# Designing a minibinder against a Rhodobacterales copper(I)-binding protein

The site on this copper(I)-binding protein from Rhodobacterales is made largely of β-strands, with methionine and other nonpolar side chains lying among polar and charged ones. A binder must cover the nonpolar surface without stranding the polar groups that it cuts off from water.

Target sequence: MKRRFAQGALILQLALWPLAALSQQATGDGDIIVEKLWARATTPGNKAAAVYLTIRNTGQNQIDLIGVRTDRASIETLHKTTTDAQGSVRMSALANLWIAPGESVTLEPGGLHVMLLDLDTPLIEGETLPLRLKFYDGDDLTVIVPILPSDTTGPQP

Starting 70-residue binder: EPPLYRIDDDTLSLLEPYVPGMTEEEAAAEFAESSEAYKAISDEYELDKVFLFDENGNSPIFFFVLVKKQ

Co-folded model of the target and the binder:
């Protein structure tokens, strides 16, 4: 008797769950999916910010990210943070980022990131930041970056 | 050689570790006096701007923008 009534409630709960998942920010164009995008709101007086995201290559060919552009900053670069054997941390600029077929590359604190410099206005929590990702021998891809609280450690919970 | 990043035909960037308590203005002055990487190209480039980048307190850096002299 009890098992027949539990099935109806479960189906209703599953129908509501996909709507919440559709609010997740992911953008694709052909073989490229960009997801888990975020940036911290800037602190007062700070004109530099990092942007984090994940790029997935679902295709059969290598993808080469060669640049990032936004109207919000004068300088846009790719960087890598590394820690040496002595525990010293350093940052290095990258000319490009290669993404092998079937692979993903994650930009995250302590690793790879987009750096924006000379911001024209602060990044404000709750707003969004359009970025144009530039690929070698490919179309540009526009993505929308949510701006999260300045103390955030990762993308949306 | 420190890694230089070309932004465009006239613009380079260079990175140095943050010095605790140093402002962007103080970093610009120290860089202009002391950086061997800057001295190596100072015939062609001059320091334009400095930005402090702080990845949540873990890896702060000064980001130096160098522009080609006219």
């Amino acid at each position: 008797m009890k098992r027949r009534f539990a099935q109806g409630a479960l189906i209703l709960q599953l129908a509501l769950w996909p709507l919440a998942a559709l609010s997740q920010q992911a953008t694709g164009d052909g073989d490229i999916i960009v997801e888990k995008l975020w940036a911290r709101a800037t602190t007062p007086g700070n004109k530099a910010a990092a942007v984090y995201l994940t790029i997935r290559n679902t295709g059969q060919n290598q993808i080469d990210l060669i640049g990032v552009r936004t109207d919000r900053a004068s300088i846009e670069t790719l960087h890598k943070t590394t820690t040496d054997a002595q525990g010293s941390v350093r940052m290095s600029a990258l000319a490009n980022l290669w993404i092998a077929p079937g692979e993903s590359v994650t930009l995250e604190p302590g690793g790879l990131h987009v750096m924006l410099l000379d911001l024209d206005t602060p990044l404000i929590e709750g707003e969004t930041l359009p970025l144009r990702l530039k690929f070698y021998d490919g179309d540009d891809l526009t993505v929308i970056v949510p701006i999260l609280p300045s103390d955030t450690t990762g993308p949306q919970p | 050689e420190p890694p230089l990043y070309r932004i465009d035909d006239d613009t380079l960037s260079l990175l140095e570790p943050y010095v605790p308590g140093m402002t962007e203005e103080e970093a610009a002055a120290e860089f202009a006096e002391s950086s061997e990487a800057y001295k190596a190209i100072s015939d062609e480039y001059e320091l334009d701007k400095v930005f402090l980048f702080d990845e949540n307190g873990n890896s702060p850096i000064f980001f130096f923008v160098l522009v080609k002299k006219q």

All structures and effects on binding described here were computed, and none was measured. Each variant was made from, and compared with, the best design up to that point, called the parent sequence.

## Strand 3 and its neighbours

The first variant combined F53N and E55R. Binder F53, in strand 3, had rested against target A48, A49, A50, M91 and M115, while loop residue E55 had hydrogen-bonded to target Y52. The variant was predicted to bind more weakly, and could not be placed reliably on the target. Losing the ring and reversing the charge could each have contributed.

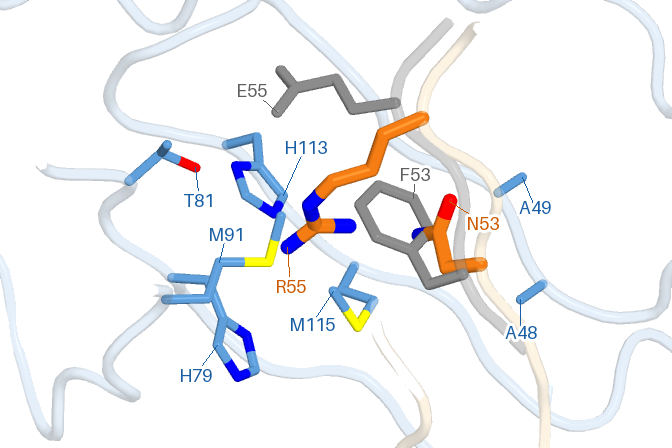
F53N and E55R, laid onto the parent's pose near target A48, M91 and M115, with old side chains gray, new ones orange and target residues blue. In every panel, a dashed line is a polar contact in that particular model; the text follows the consensus of the predictions, so the two can differ.

S59P and I61F altered a binder loop serine touching target V89 and a strand 4 isoleucine touching target M91. Predicted binding was essentially unchanged, and neither mutation was kept. The proline still met V89 and the phenylalanine spread across V89, R90 and M91, so broader contact brought no net gain.

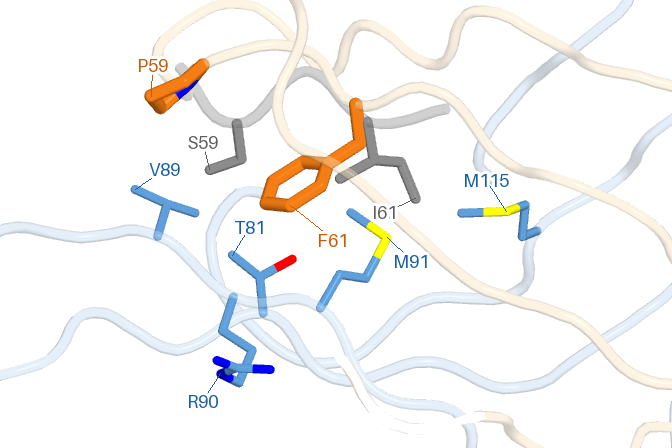
S59P and I61F beside target V89, R90 and M91.

I7L was paired with L52F. Binder I7, in strand 1, had lain against target I75, whereas L52, in strand 3, only grazed target N46 and A48. The modelled interface held level, and the parent sequence stayed. The new leucine merely brushed target I75 and T77, and the phenylalanine remained peripheral, suggesting that little depended on either contact.

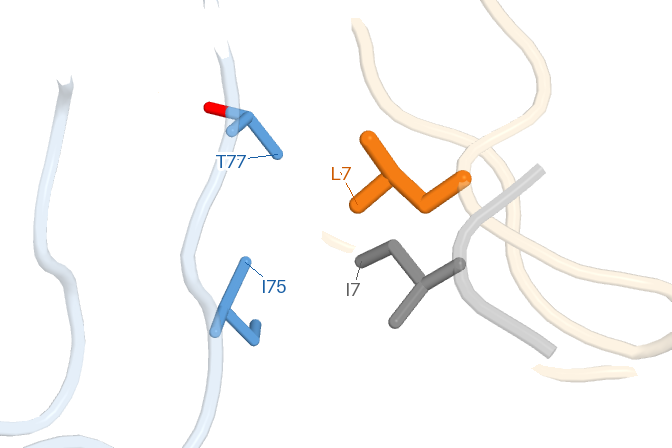
I7L beside target I75 and T77.

K49R and F53T replaced the binder's salt-bridge partner for target D118 and its ring on the alanine and methionine patch. The modelled interface deteriorated, leaving no dependable pose. Because arginine preserves the charge, the lost ring was the likelier cause, although it was not tested alone.

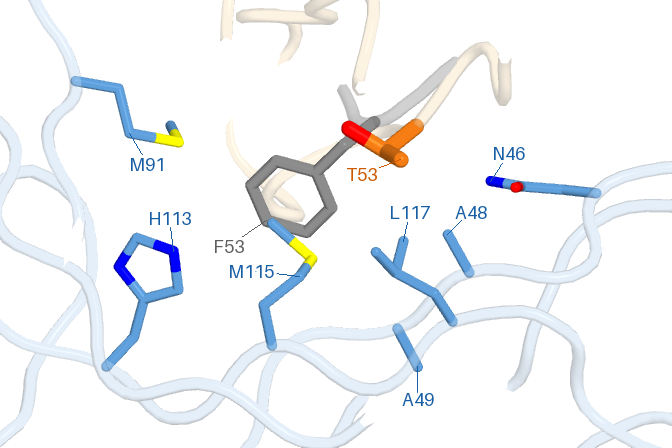
F53T near target A48, A49, M91 and M115.

L52S shortened the binder leucine at the fringe of target N46 and A48. This variant was predicted to bind more tightly and became the parent sequence. Serine made the same marginal contacts, which therefore did not explain the gain.

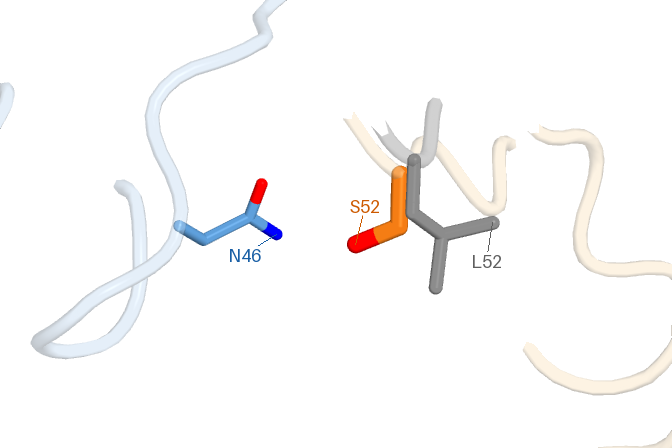
L52S near target N46.

## Strands 1 and 2 and the loop after strand 3

In Y5R, arginine replaced a strand 1 tyrosine lying on target S92 and A93. Predicted binding hardly moved, and the mutation was dropped. Arginine retained only the A93 contact, implying that the ring was dispensable.

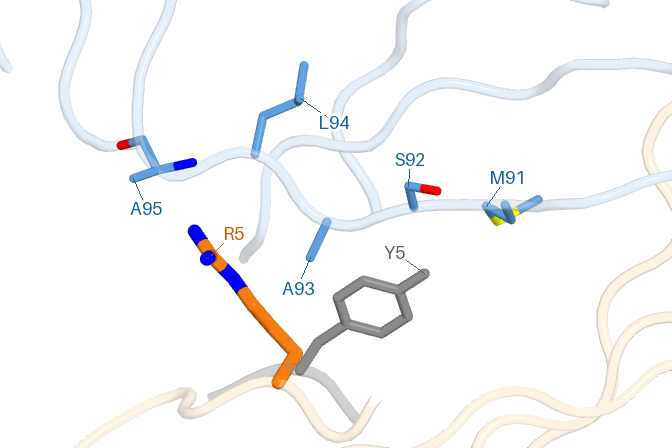
Y5R beside target S92 and A93.

F51V and E55L came next. Binder F51, in strand 3, had covered target K47, L117 and D118; E55 had touched target P109 and hydrogen-bonded with R40, Y52 and G110. Much weaker binding was predicted, with no trustworthy placement. Valine offers less surface and a leucine side chain cannot hydrogen-bond, so either change may have been responsible.

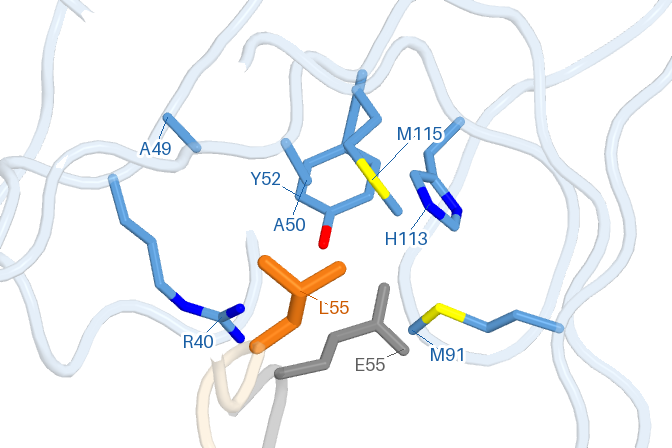
E55L near target R40, A50 and Y52.

S13L, in strand 2, and N56D, in the loop, changed binder residues with no persistent target contact. The modelled interface improved greatly, and both were carried forward. Leucine reached target L117, aspartate still lacked a steady partner, and binder I7 left target I75. Added nonpolar burial or a negative charge near target R40 might have helped, but the two were not separated.

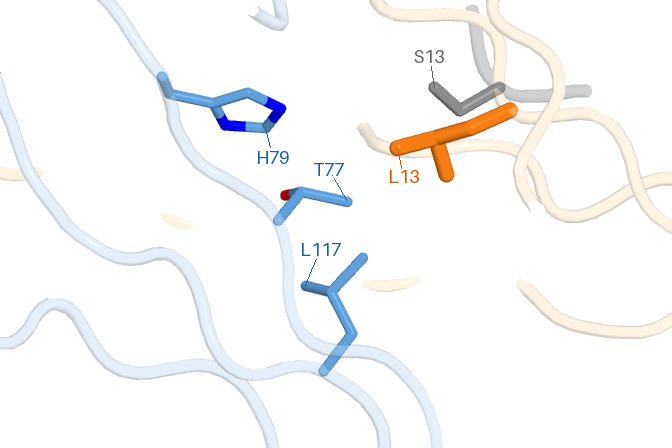
S13L near target T77, H79 and L117.

Y5E was combined with S59P, at binder positions that had contacted target S92 and A93, and target V89, respectively. Tighter binding was predicted, and the pair entered the parent sequence. Glutamate touched target T77 and A93 and hydrogen-bonded to H79, while proline nestled against T81, V89 and M91. Binder I7 regained target I75, and target R40 acquired a salt bridge from binder E55 and a backbone hydrogen bond with D56, as E55 gave up some earlier contacts. The credit could not be divided between the mutations.

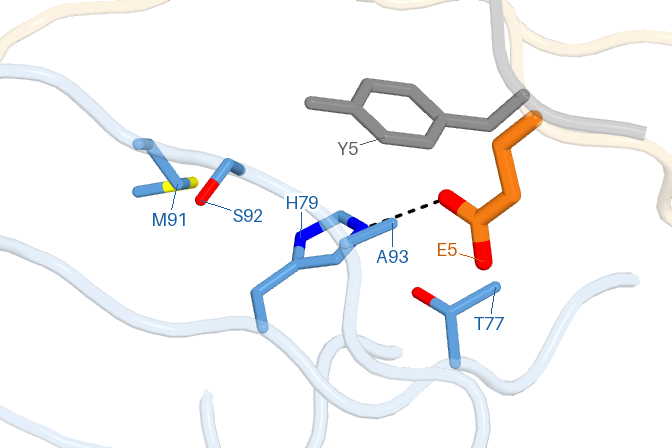
Y5E near target T77, H79 and A93.

D56F replaced the binder aspartate whose backbone bonded to target R40. The modelled interface deteriorated sharply. The ring lay against target R40, T152 and T153, but binder E55 traded its salt bridge for other contacts, and binder G57 and N58 lost hydrogen bonds to target G110 and Y52. A bulky, uncharged residue apparently disrupted the loop's polar network.

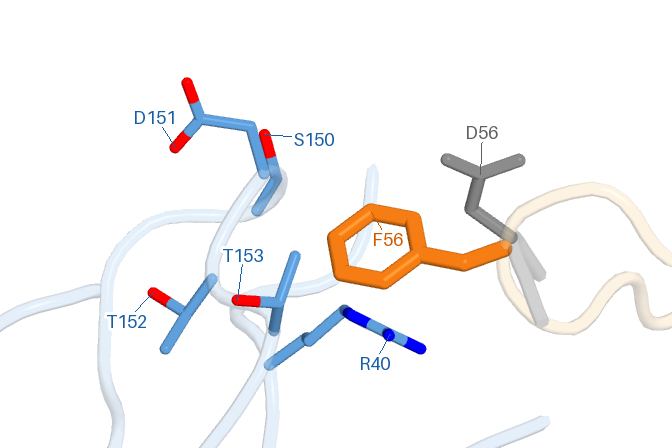
D56F beside target R40, T152 and T153.

E5M exchanged the binder glutamate that touched target T77 and A93 and bonded to H79. The variant was predicted to bind more weakly. Methionine preserved the packing without the hydrogen bond, suggesting that the carboxylate supplied something a nonpolar chain could not.

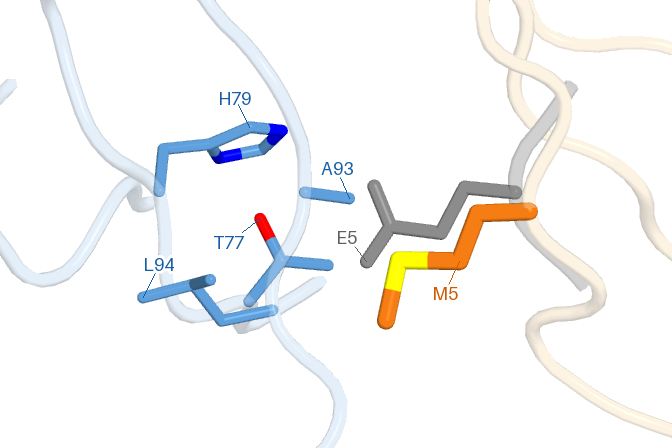
E5M near target T77, H79 and A93.

## Contacts around target H79, M91 and R40

S52K and F63Y changed the binder serine skirting target N46 and A48 and the strand 4 ring seated on target H79, M91, M115 and L117. Here the modelled interface deteriorated. Lysine stayed peripheral, while tyrosine hydrogen-bonded to H79 but lost M91. The cost may have come from burying a hydroxyl or from giving up the serine.

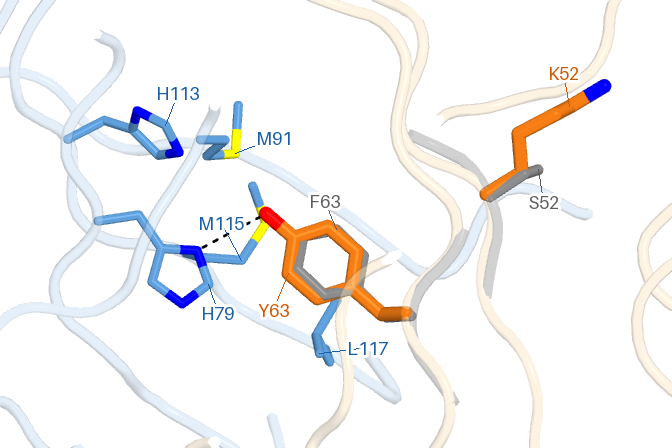
F63Y and S52K, with target H79, M91, M115 and L117.

E55Q neutralized the binder glutamate that formed a salt bridge with target R40 and a hydrogen bond with Y52. Predicted binding weakened. Glutamine still touched R40 but made neither bond, and because its size is nearly the same, the result pointed to the carboxylate itself.

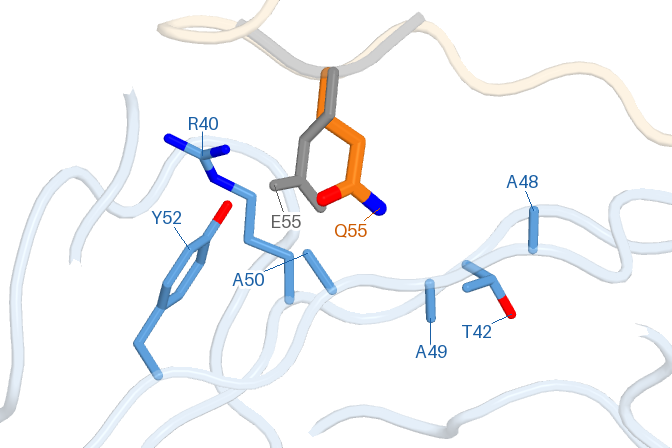
E55Q near target R40 and Y52.

L15I moved the branch point of a binder strand 2 side chain resting on target M91. The modelled interface was comparable, and leucine was retained. Isoleucine kept M91 and added target H79 and S92, so either aliphatic shape seemed adequate.

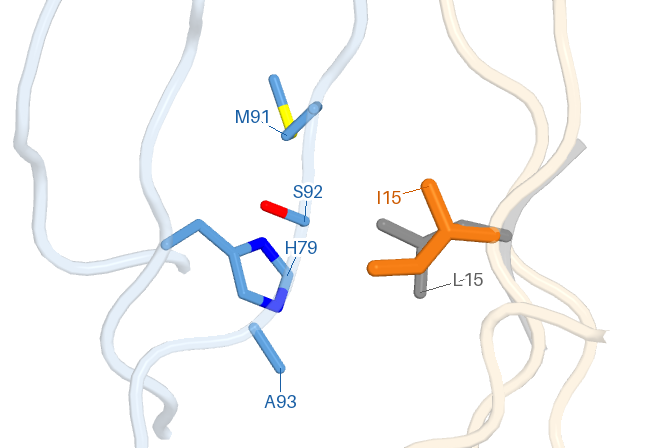
L15I beside target H79, M91 and S92.

L15P altered the same M91 contact, together with E30K in the binder's helix, which had no lasting target contact. This variant was predicted to bind far more weakly. Proline scarcely reached M91, and lysine found no partner. In the binder loop, D56 took over the salt bridge to target R40 from E55, and G57 lost its bond to target G110. Proline lacks a backbone NH and plausibly distorted the strand, though E30K could not be excluded.

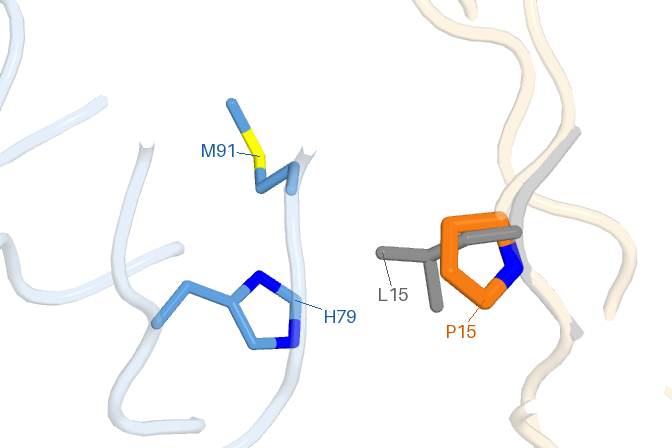
L15P near target H79 and M91.

L13Q and F63L replaced the binder leucine on target L117 and the ring spanning target H79, M91, M115 and L117. The modelled interface improved, making this the parent sequence. Glutamine hydrogen-bonded to H79, and the new leucine touched only L117. Binder E5 moved from target T77 and H79 to S92 and the A93 backbone, while I7 shifted from I75 to T77. The smaller side chain may have made room for a polar partner at the histidine, but neither mutation was tested alone.

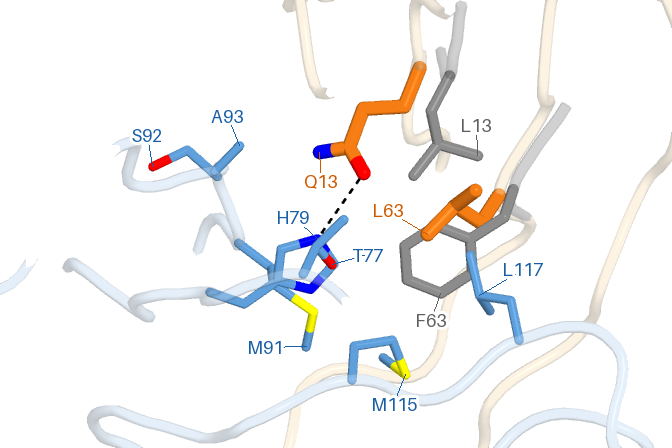
L13Q and F63L near target H79, M115 and L117.

E5Q removed the charge from the binder glutamate lying on target S92 and A93 and bonded to the A93 backbone. Weaker binding was predicted. Glutamine made the same contacts, so these offered no explanation; a preference for negative charge would fit both this result and E5M.

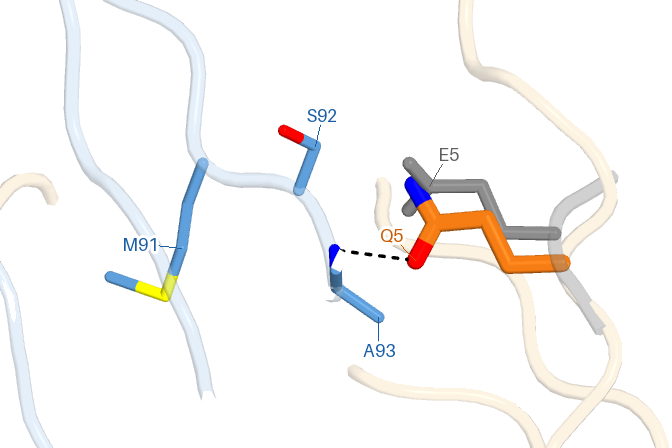
E5Q beside target S92 and A93.

## What the site asks of a binder

The best design was the L13Q and F63L variant, which also carried Y5E, L52S, N56D and S59P. Its interface was modelled with confidence, and it was predicted to bind far more tightly than the starting binder.

Final sequence: EPPLERIDDDTLQLLEPYVPGMTEEEAAAEFAESSEAYKAISDEYELDKVFSFDEDGNPPIFLFVLVKKQ

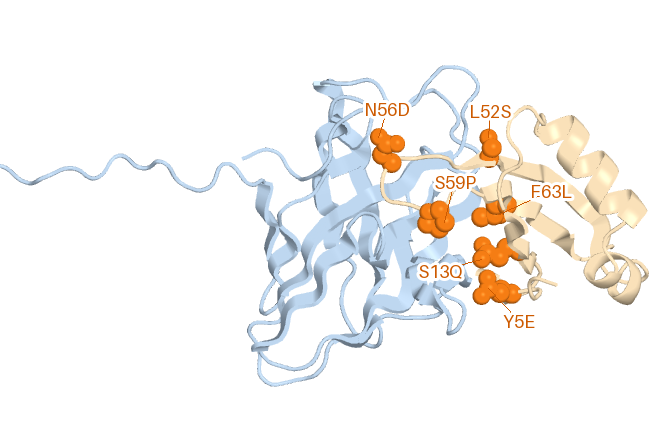
The final complex, with the target pale blue, the binder pale orange and side chains that differ from the start as orange spheres.

The predictions favored a nonpolar centre: binder F53 over the target's alanines and methionines, F51 and L63 against target L117, and L15, P59 and I61 around target M91. Binder positions 7 and 15 tolerated either leucine or isoleucine. Around this centre, they favored E55 and D56 facing target R40, glutamate at binder position 5 and serine at 52. Binder Q13 supplied a partner for target H79, and K49 one for target D118, although neither was tested alone.

The predictions argued against neutralizing binder E5 or E55 and against a bulky ring at 56. Shrinking F51 or F53 and placing proline at 15 also fared poorly, though only in paired mutations. Extra contact was no guarantee of tighter predicted binding, particularly when it came at the expense of the loop's polar bonds.